# Side-chain edits in a nanobody against CutA

Target, divalent-cation tolerance protein CutA: MKNIIIFITTGSKKEAEVIARDLVGKRLAACVSILPSVESVYTWKGRIQASKECLLIAKTEDRLFLKVEKAVKRLHSYECPEIVAFQLSKGSADYMRWIKESTGD

Starting nanobody (residues numbered sequentially along the chain): QVQLVESGGGLVQAGGSLRLSCAASGFISSRAARYWYRQAPGKEREWVAAIFGVDSTTEYADSVKGRFTISRDNAKNTVYLQMNSLKPEDTAVYYCYVHLRGEYWGQGTQVTVSA

A model of the two together, with the target as the first chain:
Amino acid sequence: MKNIIIFITTGSKKEAEVIARDLVGKRLAACVSILPSVESVYTWKGRIQASKECLLIAKTEDRLFLKVEKAVKRLHSYECPEIVAFQLSKGSADYMRWIKESTGD
Amino acid sequence: QVQLVESGGGLVQAGGSLRLSCAASGFISSRAARYWYRQAPGKEREWVAAIFGVDSTTEYADSVKGRFTISRDNAKNTVYLQMNSLKPEDTAVYYCYVHLRGEYWGQGTQVTVSA
């Protein structure tokens, strides 16, 4: 059983807060940290663009990724939102156990 | 190119009601979050209400909870703010807003609540 973190980017902090509460309330994430101000740099229509966004870091179990994605997409403003996962190769044992106890049913 | 136009502002006595509309031109996804902000004279612009996602989840500032209702009609690309039990403190220019990898603001509509 592996734990993951999931990066989710939103355009506004209010959207990030709504998504974070939804994921925790549904036990789809043990915790969601919100970085309220990131600058995203990308190419759009052949030009380099920058925009202010918020980054959510959700801590959850690998098996829950698709449920997290579905829940996020129901609330998210973007048609193709950033929802990407990283496996936690190591973590403190009590914290890793807490994640599993706080997710799922 | 997205343009937002607010309407429905005006002068109303305390305890009265107004309904604001925000029509959008240009493409906005039906899932895009829609927001209302307001700015009173001499104050910073503050968030009032938002409607999110395909389920139309709503959120409100504490100062307007129970009095204001945000809704939308995706077929008309329009968002509404029903404002009931208006107070003089609600006097402000009201702006609609959307964020789609860039900020888009309307020009605003004046709401004035007299004592």

All structures and binding outcomes here are computed predictions, and none was measured experimentally.

## CDR1 against the target loops

The Y35W mutant was far inferior to the starting design by the score. In the binder's CDR1, Tyr35 had hydrogen-bonded to target Ser12 and rested against Lys14, whereas the mutant could not be placed reliably on the target. Tryptophan is bulkier and lacks the hydroxyl, so it probably could not reproduce that arrangement.

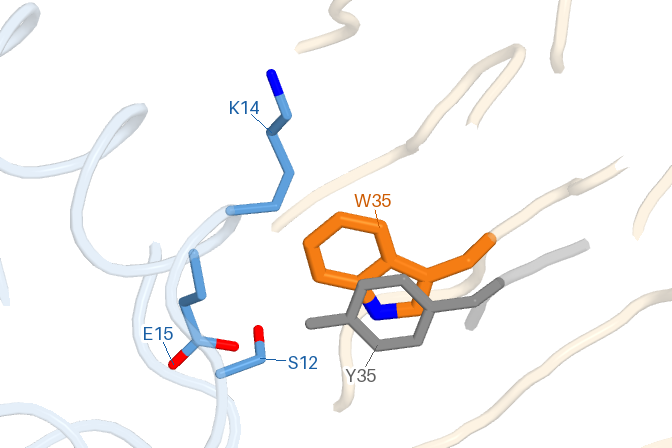
Y35W beside target Ser12, Lys14 and Glu15, with the old side chain gray, the new one orange and target residues blue. These views use one predicted model apiece and draw its polar contacts as dashes; the text counts only contacts that most of the models share.

A33P+T57Q also fell far below the starting design, which remained the running best. The backbone of binder Ala33 had formed a hydrogen bond with target Ser77, and Thr57 in CDR2 had leaned on target Leu75. No dependable complex was predicted, and this mutant alone could not show which edit was responsible.

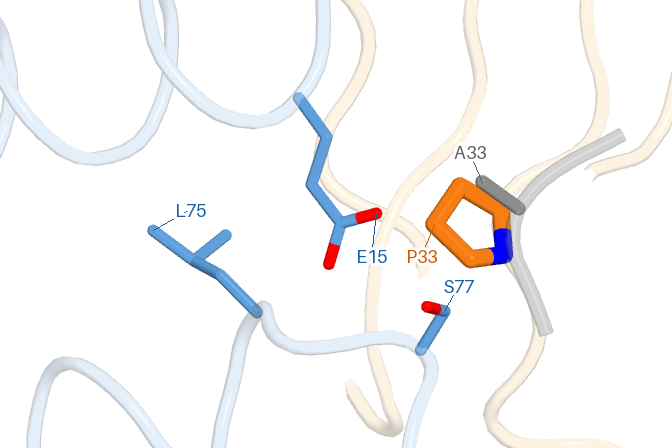
A33P with target Glu15, Leu75 and Ser77.

A33P by itself was likewise far inferior and again left the binding mode uncertain. It was therefore sufficient for a large loss, and the effect of T57Q remained unknown. Proline has no amide hydrogen and restricts the backbone, either of which could have disrupted the bond to target Ser77.

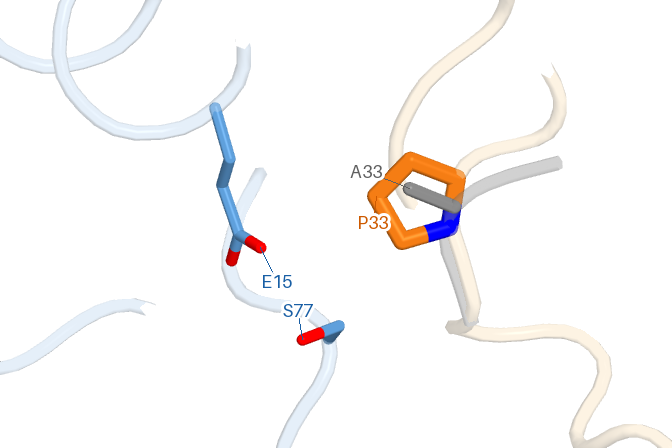
A33P with target Glu15 and Ser77.

With R31Y, the score was far inferior to that of the running best. Binder Arg31 had hydrogen-bonded to the backbone of target Lys73 and His76, lain along Ser77, Tyr78 and Glu79, and formed a salt bridge with Glu79. The mutant had no well-defined placement. A rigid, neutral tyrosine presumably could not replace a guanidinium group that donates several hydrogen bonds at the end of a helix.

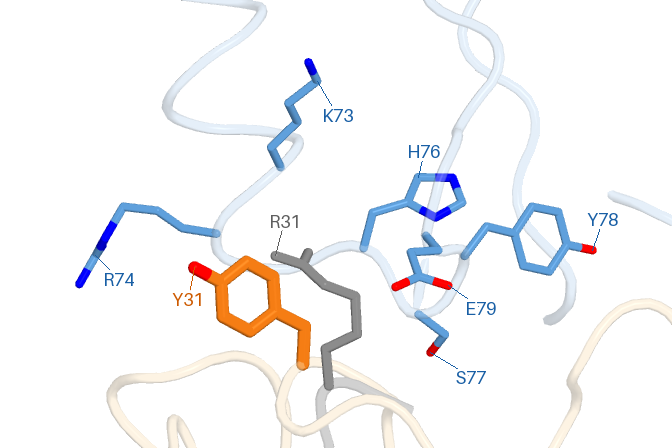
R31Y with target Lys73, His76, Ser77, Tyr78 and Glu79.

## CDR1 and CDR3 around target Tyr78

S29P+G102R was superior by the score and became the running best. In CDR1, Pro29 gave up the serine's hydrogen bond to target Glu79 and only grazed Ser77. In CDR3, where Gly102 had made no stable contact, arginine lay against target Trp44, a pairing suited to a cation and an aromatic ring.

Elsewhere, binder Arg31 lost its salt bridge to Glu79 and its packing on Ser77 and Glu79, but gained a hydrogen bond to the Tyr78 backbone. Binder Ala32 now met Ser77, and the backbone of binder Arg101 bonded to target Ser51. A stiffer CDR1 and the new Trp44 contact were both plausible contributors, but their effects were not separated.

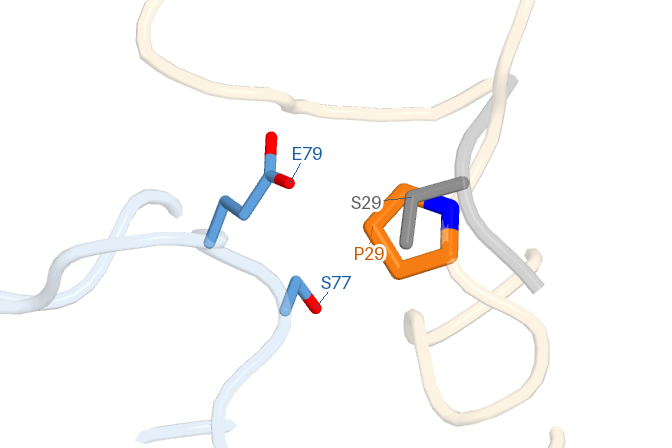
S29P with target Ser77 and Glu79.

The CDR3 mutant H99Y+R101G was inferior to the running best. Tyr99 kept the histidine's packing on target Gly11 and its hydrogen bond to the Lys52 backbone. Gly101 retained the backbone bond to target Ser51 but lost the arginine's contacts with Tyr78 and the Cys80 backbone, and binder Arg102 left Trp44. Removing the long side chain was a plausible cause, although neither edit was tested alone.

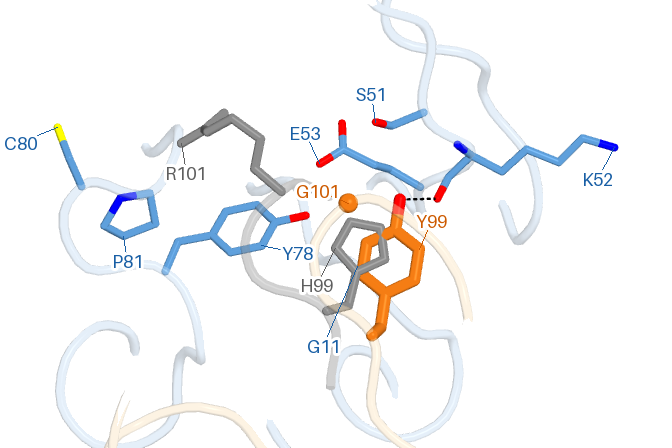
H99Y+R101G with target Gly11, Ser51, Lys52, Tyr78 and Cys80.

## The helical face of the target

F52H proved far inferior by the score. Phe52 in the binder's CDR2 had covered target Lys14, Glu15 and Val18 on one helix, and the mutant yielded no trustworthy complex. The valine and the aliphatic stems of the two charged residues offer a nonpolar surface, which a smaller, more polar imidazole probably matched poorly.

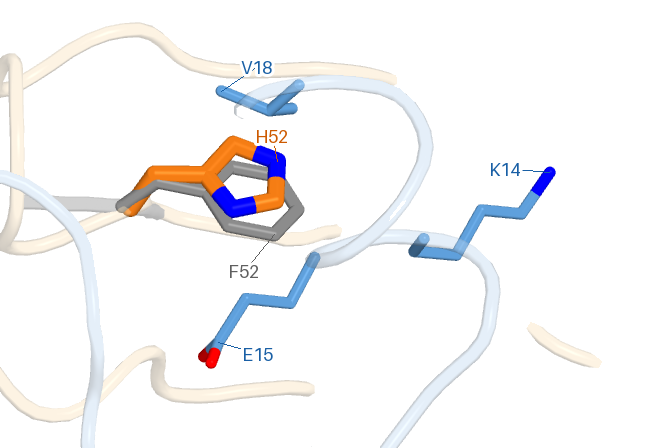
F52H, laid onto the earlier design's pose, with target Lys14, Glu15 and Val18.

V54G, also in CDR2, was far inferior to the running best. The backbone-to-backbone hydrogen bond with target Arg74 survived, but the valine's packing against that residue disappeared, as did the salt bridge from binder Asp55 to Arg74. The valine may have both steadied the loop and held the arginine within reach of the aspartate.

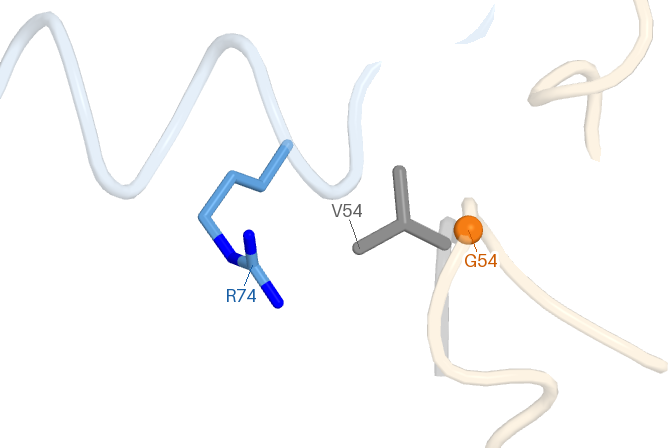
V54G with target Arg74.

For Y35K, the outcome was again a far inferior score. In the running best, binder Tyr35 hydrogen-bonded to target Ser12 and packed against Ser12 and Lys14; with lysine, no reliable arrangement emerged. The edit removed the ring and brought a positive charge near Lys14. Taken with Y35W, this suggested a need for the particular size and hydroxyl of tyrosine.

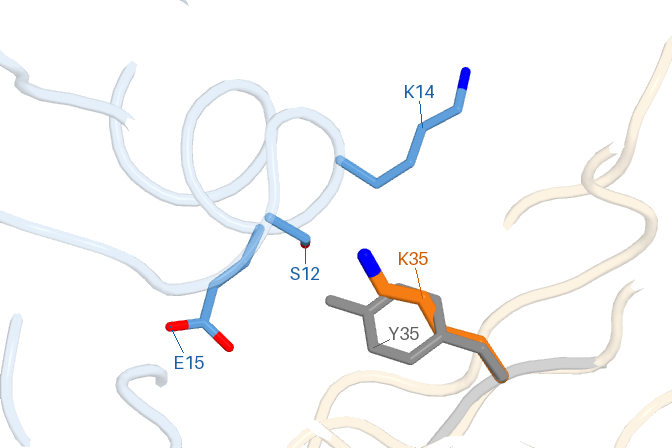
Y35K, laid onto the earlier design's pose, with target Ser12, Lys14 and Glu15.

The CDR2 pair V54T+E59D was inferior by the score. Thr54 kept the backbone bond to target Arg74 but, like glycine, lost the packing against it, while Asp59 preserved the glutamate's salt bridge to target Arg21. Binder Ala32 and Arg102 also lost their contacts with Ser77 and Trp44. The more polar residue at position 54 was the likelier cause, though this mutant did not isolate it.

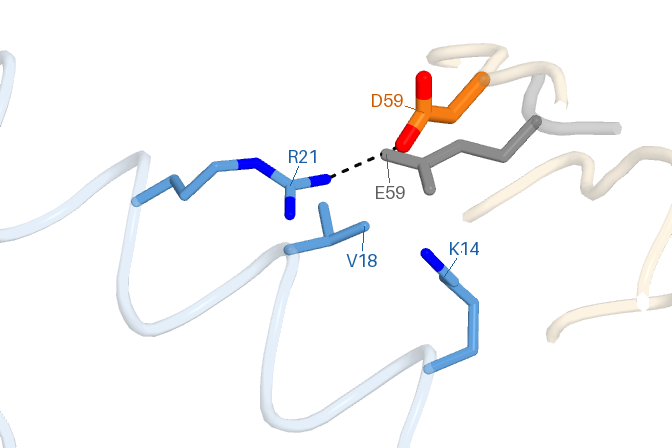
E59D with target Lys14, Val18 and Arg21.

## The margins of the interface

R102Y was comparable to the running best by the score and was not carried forward. Binder Arg102 had rested on target Trp44, whereas tyrosine only brushed Tyr42 and Gln49, and binder Tyr35 lost its packing on Lys14. The Trp44 contact thus appeared dispensable, or at least replaceable.

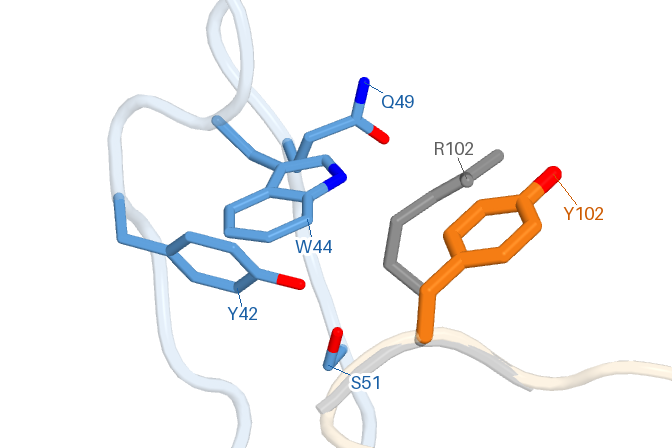
R102Y with target Tyr42, Trp44, Gln49 and Ser51.

T57I gave a superior score and joined S29P and G102R in the running best. By this stage Thr57 in CDR2 had no persistent target contact, and isoleucine made only glancing contact with target Val18 and Leu75. Binder Arg101 lost its bond to the Cys80 backbone. A nonpolar side chain may have suited those two hydrophobic neighbors, but such light contacts did not fully explain the gain.

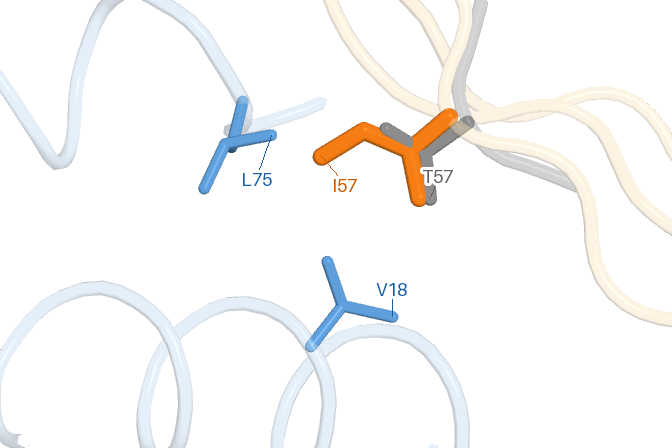
T57I with target Val18 and Leu75.

## The central loops of CDR2 and CDR3

H99N was superior to the running best and was carried forward. In CDR3, His99 had packed on target Gly11 and hydrogen-bonded to the backbones of Gly11 and Lys52. Asparagine kept both Gly11 contacts and dropped the bond to Lys52, while binder Arg101 gained packing against target Glu53. The smaller amide may have let the loop settle more favorably against the target strand.

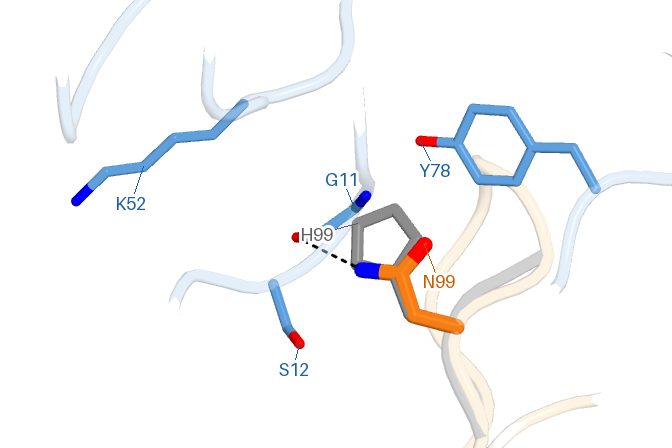
H99N with target Gly11, Ser12, Lys52 and Tyr78.

F52W was far inferior by the score. The binder's indole still met target Lys14 and Val18 but lost Glu15, and the salt bridge from binder Glu59 to Arg21 broke. Binder Arg102 exchanged a hydrogen bond to target Gln49 for one to Tyr42, and Pro29 and Tyr35 gained packing on Glu79 and Lys14. These scattered changes suggested that the larger ring shifted the binder; with F52H, they pointed to a site closely fitted to phenylalanine.

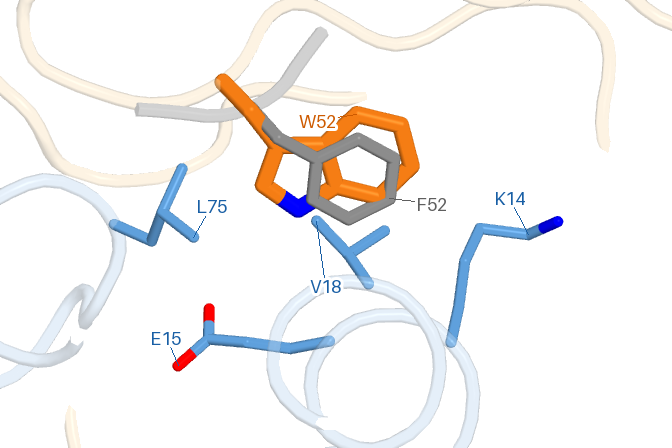
F52W with target Lys14, Glu15, Val18 and Leu75.

Against the running best, L100R was far inferior. Leu100 in CDR3 had only skimmed target Ser77 and Tyr78, and arginine added a hydrogen bond to the Ser77 backbone. However, binder Arg101 lost its packing on target Glu53, and Arg102 lost its bond to Gln49. The longer, charged side chain may have gained its contact at the expense of the loop's overall fit.

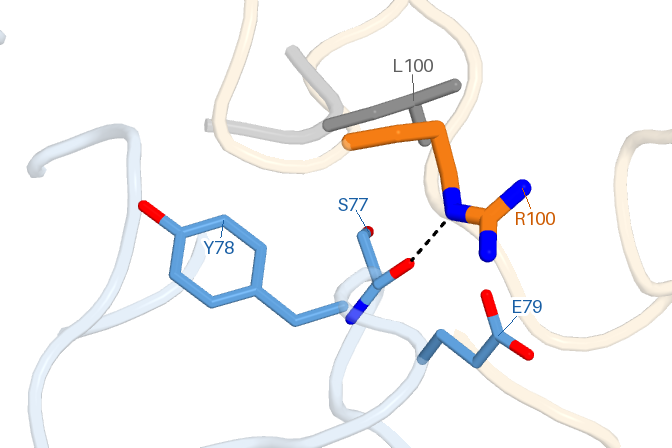
L100R with target Ser77, Tyr78 and Glu79.

R101F likewise produced a far inferior score. Binder Arg101 had packed against target Tyr42, Glu53 and Tyr78, bonded through its backbone to Ser51, and formed a salt bridge with Glu53. Phenylalanine kept the packing and the backbone bond and also leaned on Ser51, but could not form the salt bridge. Filling the site apparently did not compensate for leaving the glutamate without a charged partner.

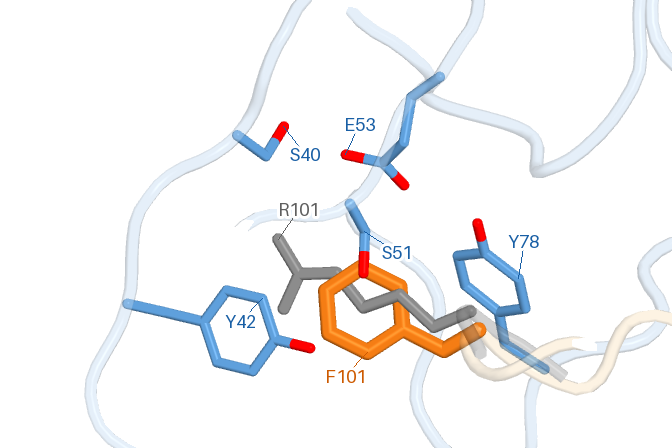
R101F with target Tyr42, Ser51, Glu53 and Tyr78.

E59D, now made alone, left the score essentially unchanged and was not retained. This time the shorter CDR2 side chain lost the salt bridge to target Arg21 and made no other lasting contact, while binder Arg31 gained packing on His76. The bridge therefore seemed to contribute little. This also cast further suspicion on V54T in the earlier pair, although the background differed.

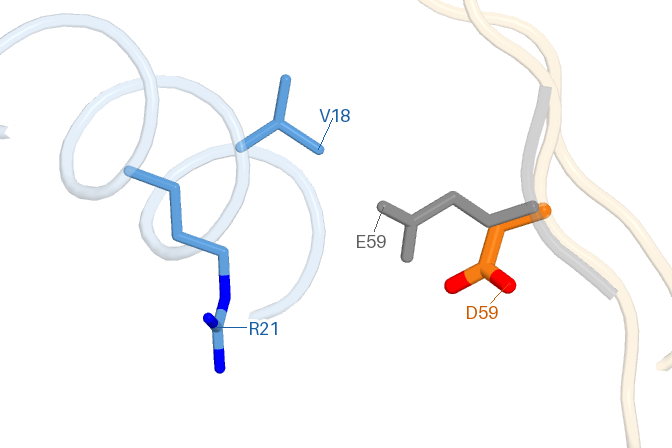
E59D with target Val18 and Arg21.

The L100F mutant was far inferior by the score. Phenylalanine packed against target Tyr78, which leucine had only lightly contacted, but binder Arg101 lost its packing on Tyr42 and Glu53. CDR1 also shifted, with Arg31 replacing Ala32 against target Ser77. As with L100R, a larger residue made a new contact and appeared to disturb its more important neighbor.

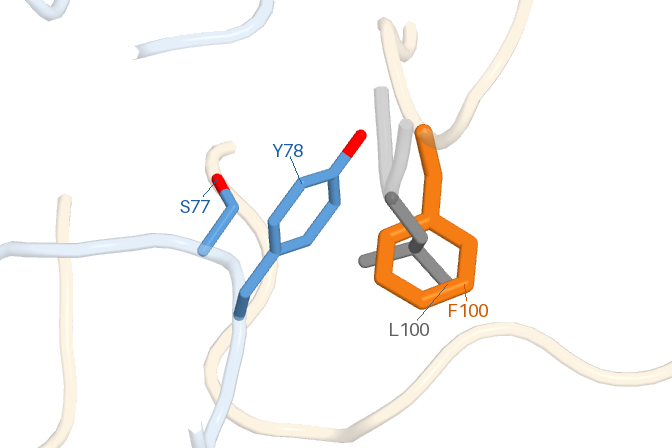
L100F with target Ser77 and Tyr78.

R101I was also far inferior to the running best. Isoleucine kept the packing on target Tyr42 and Tyr78 and the backbone bond to Ser51, but lost all contact with Glu53. Both nonpolar replacements thus lacked the salt bridge, supporting the inference that this binder position needed reach and positive charge.

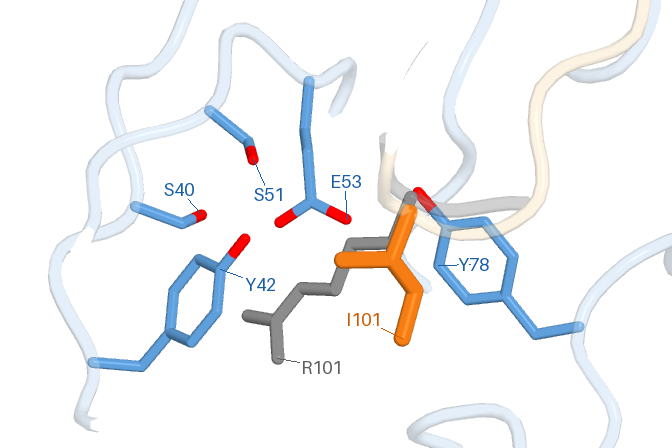
R101I with target Tyr42, Ser51, Glu53 and Tyr78.

## The interface as a whole

The best design overall carried S29P+T57I+H99N+G102R. It was far superior to the starting design by the score, and its interface was predicted with confidence.

Final nanobody: QVQLVESGGGLVQAGGSLRLSCAASGFIPSRAARYWYRQAPGKEREWVAAIFGVDSITEYADSVKGRFTISRDNAKNTVYLQMNSLKPEDTAVYYCYVNLRREYWGQGTQVTVSA

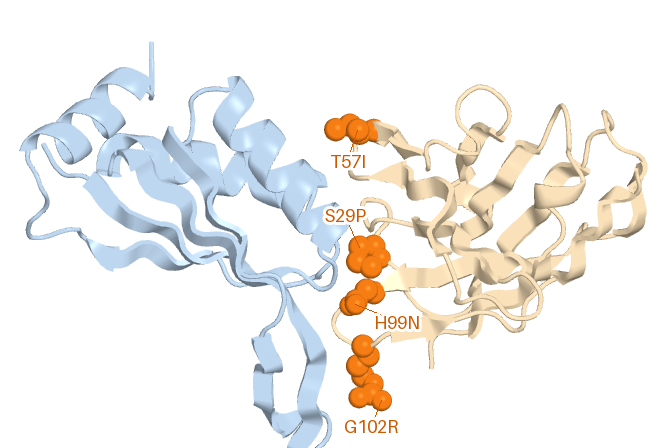
The final complex, with the target pale blue, the binder pale orange and side chains that differ from the start as orange spheres.

In CDR1, the predictions favored Arg31 for bonding to the target backbone at Lys73, His76 and Tyr78, Ala33 with its backbone free to bond to Ser77, and Tyr35 for target Ser12. On the helical face, they favored binder Phe52 over target Lys14, Glu15 and Val18, with framework Trp47 also against Lys14, and a nonpolar Val54 beside Asp55 at target Arg74. In CDR3, they favored the compact, polar Asn99 at target Gly11, leucine at position 100, and Arg101 pairing with target Glu53 amid Tyr42 and Tyr78.

The margins allowed more latitude. Isoleucine was preferred to threonine at binder position 57, Pro29 and Arg102 were favored as a pair, and positions 59 and 102 each tolerated a substitution. The predictions argued against proline at binder position 33, enlarging the side chain at 35, 52 or 100, making position 52 or 54 smaller or more polar, and removing the arginine at 31 or 101. Added contacts did not improve predicted binding when the fit of these core residues was disturbed.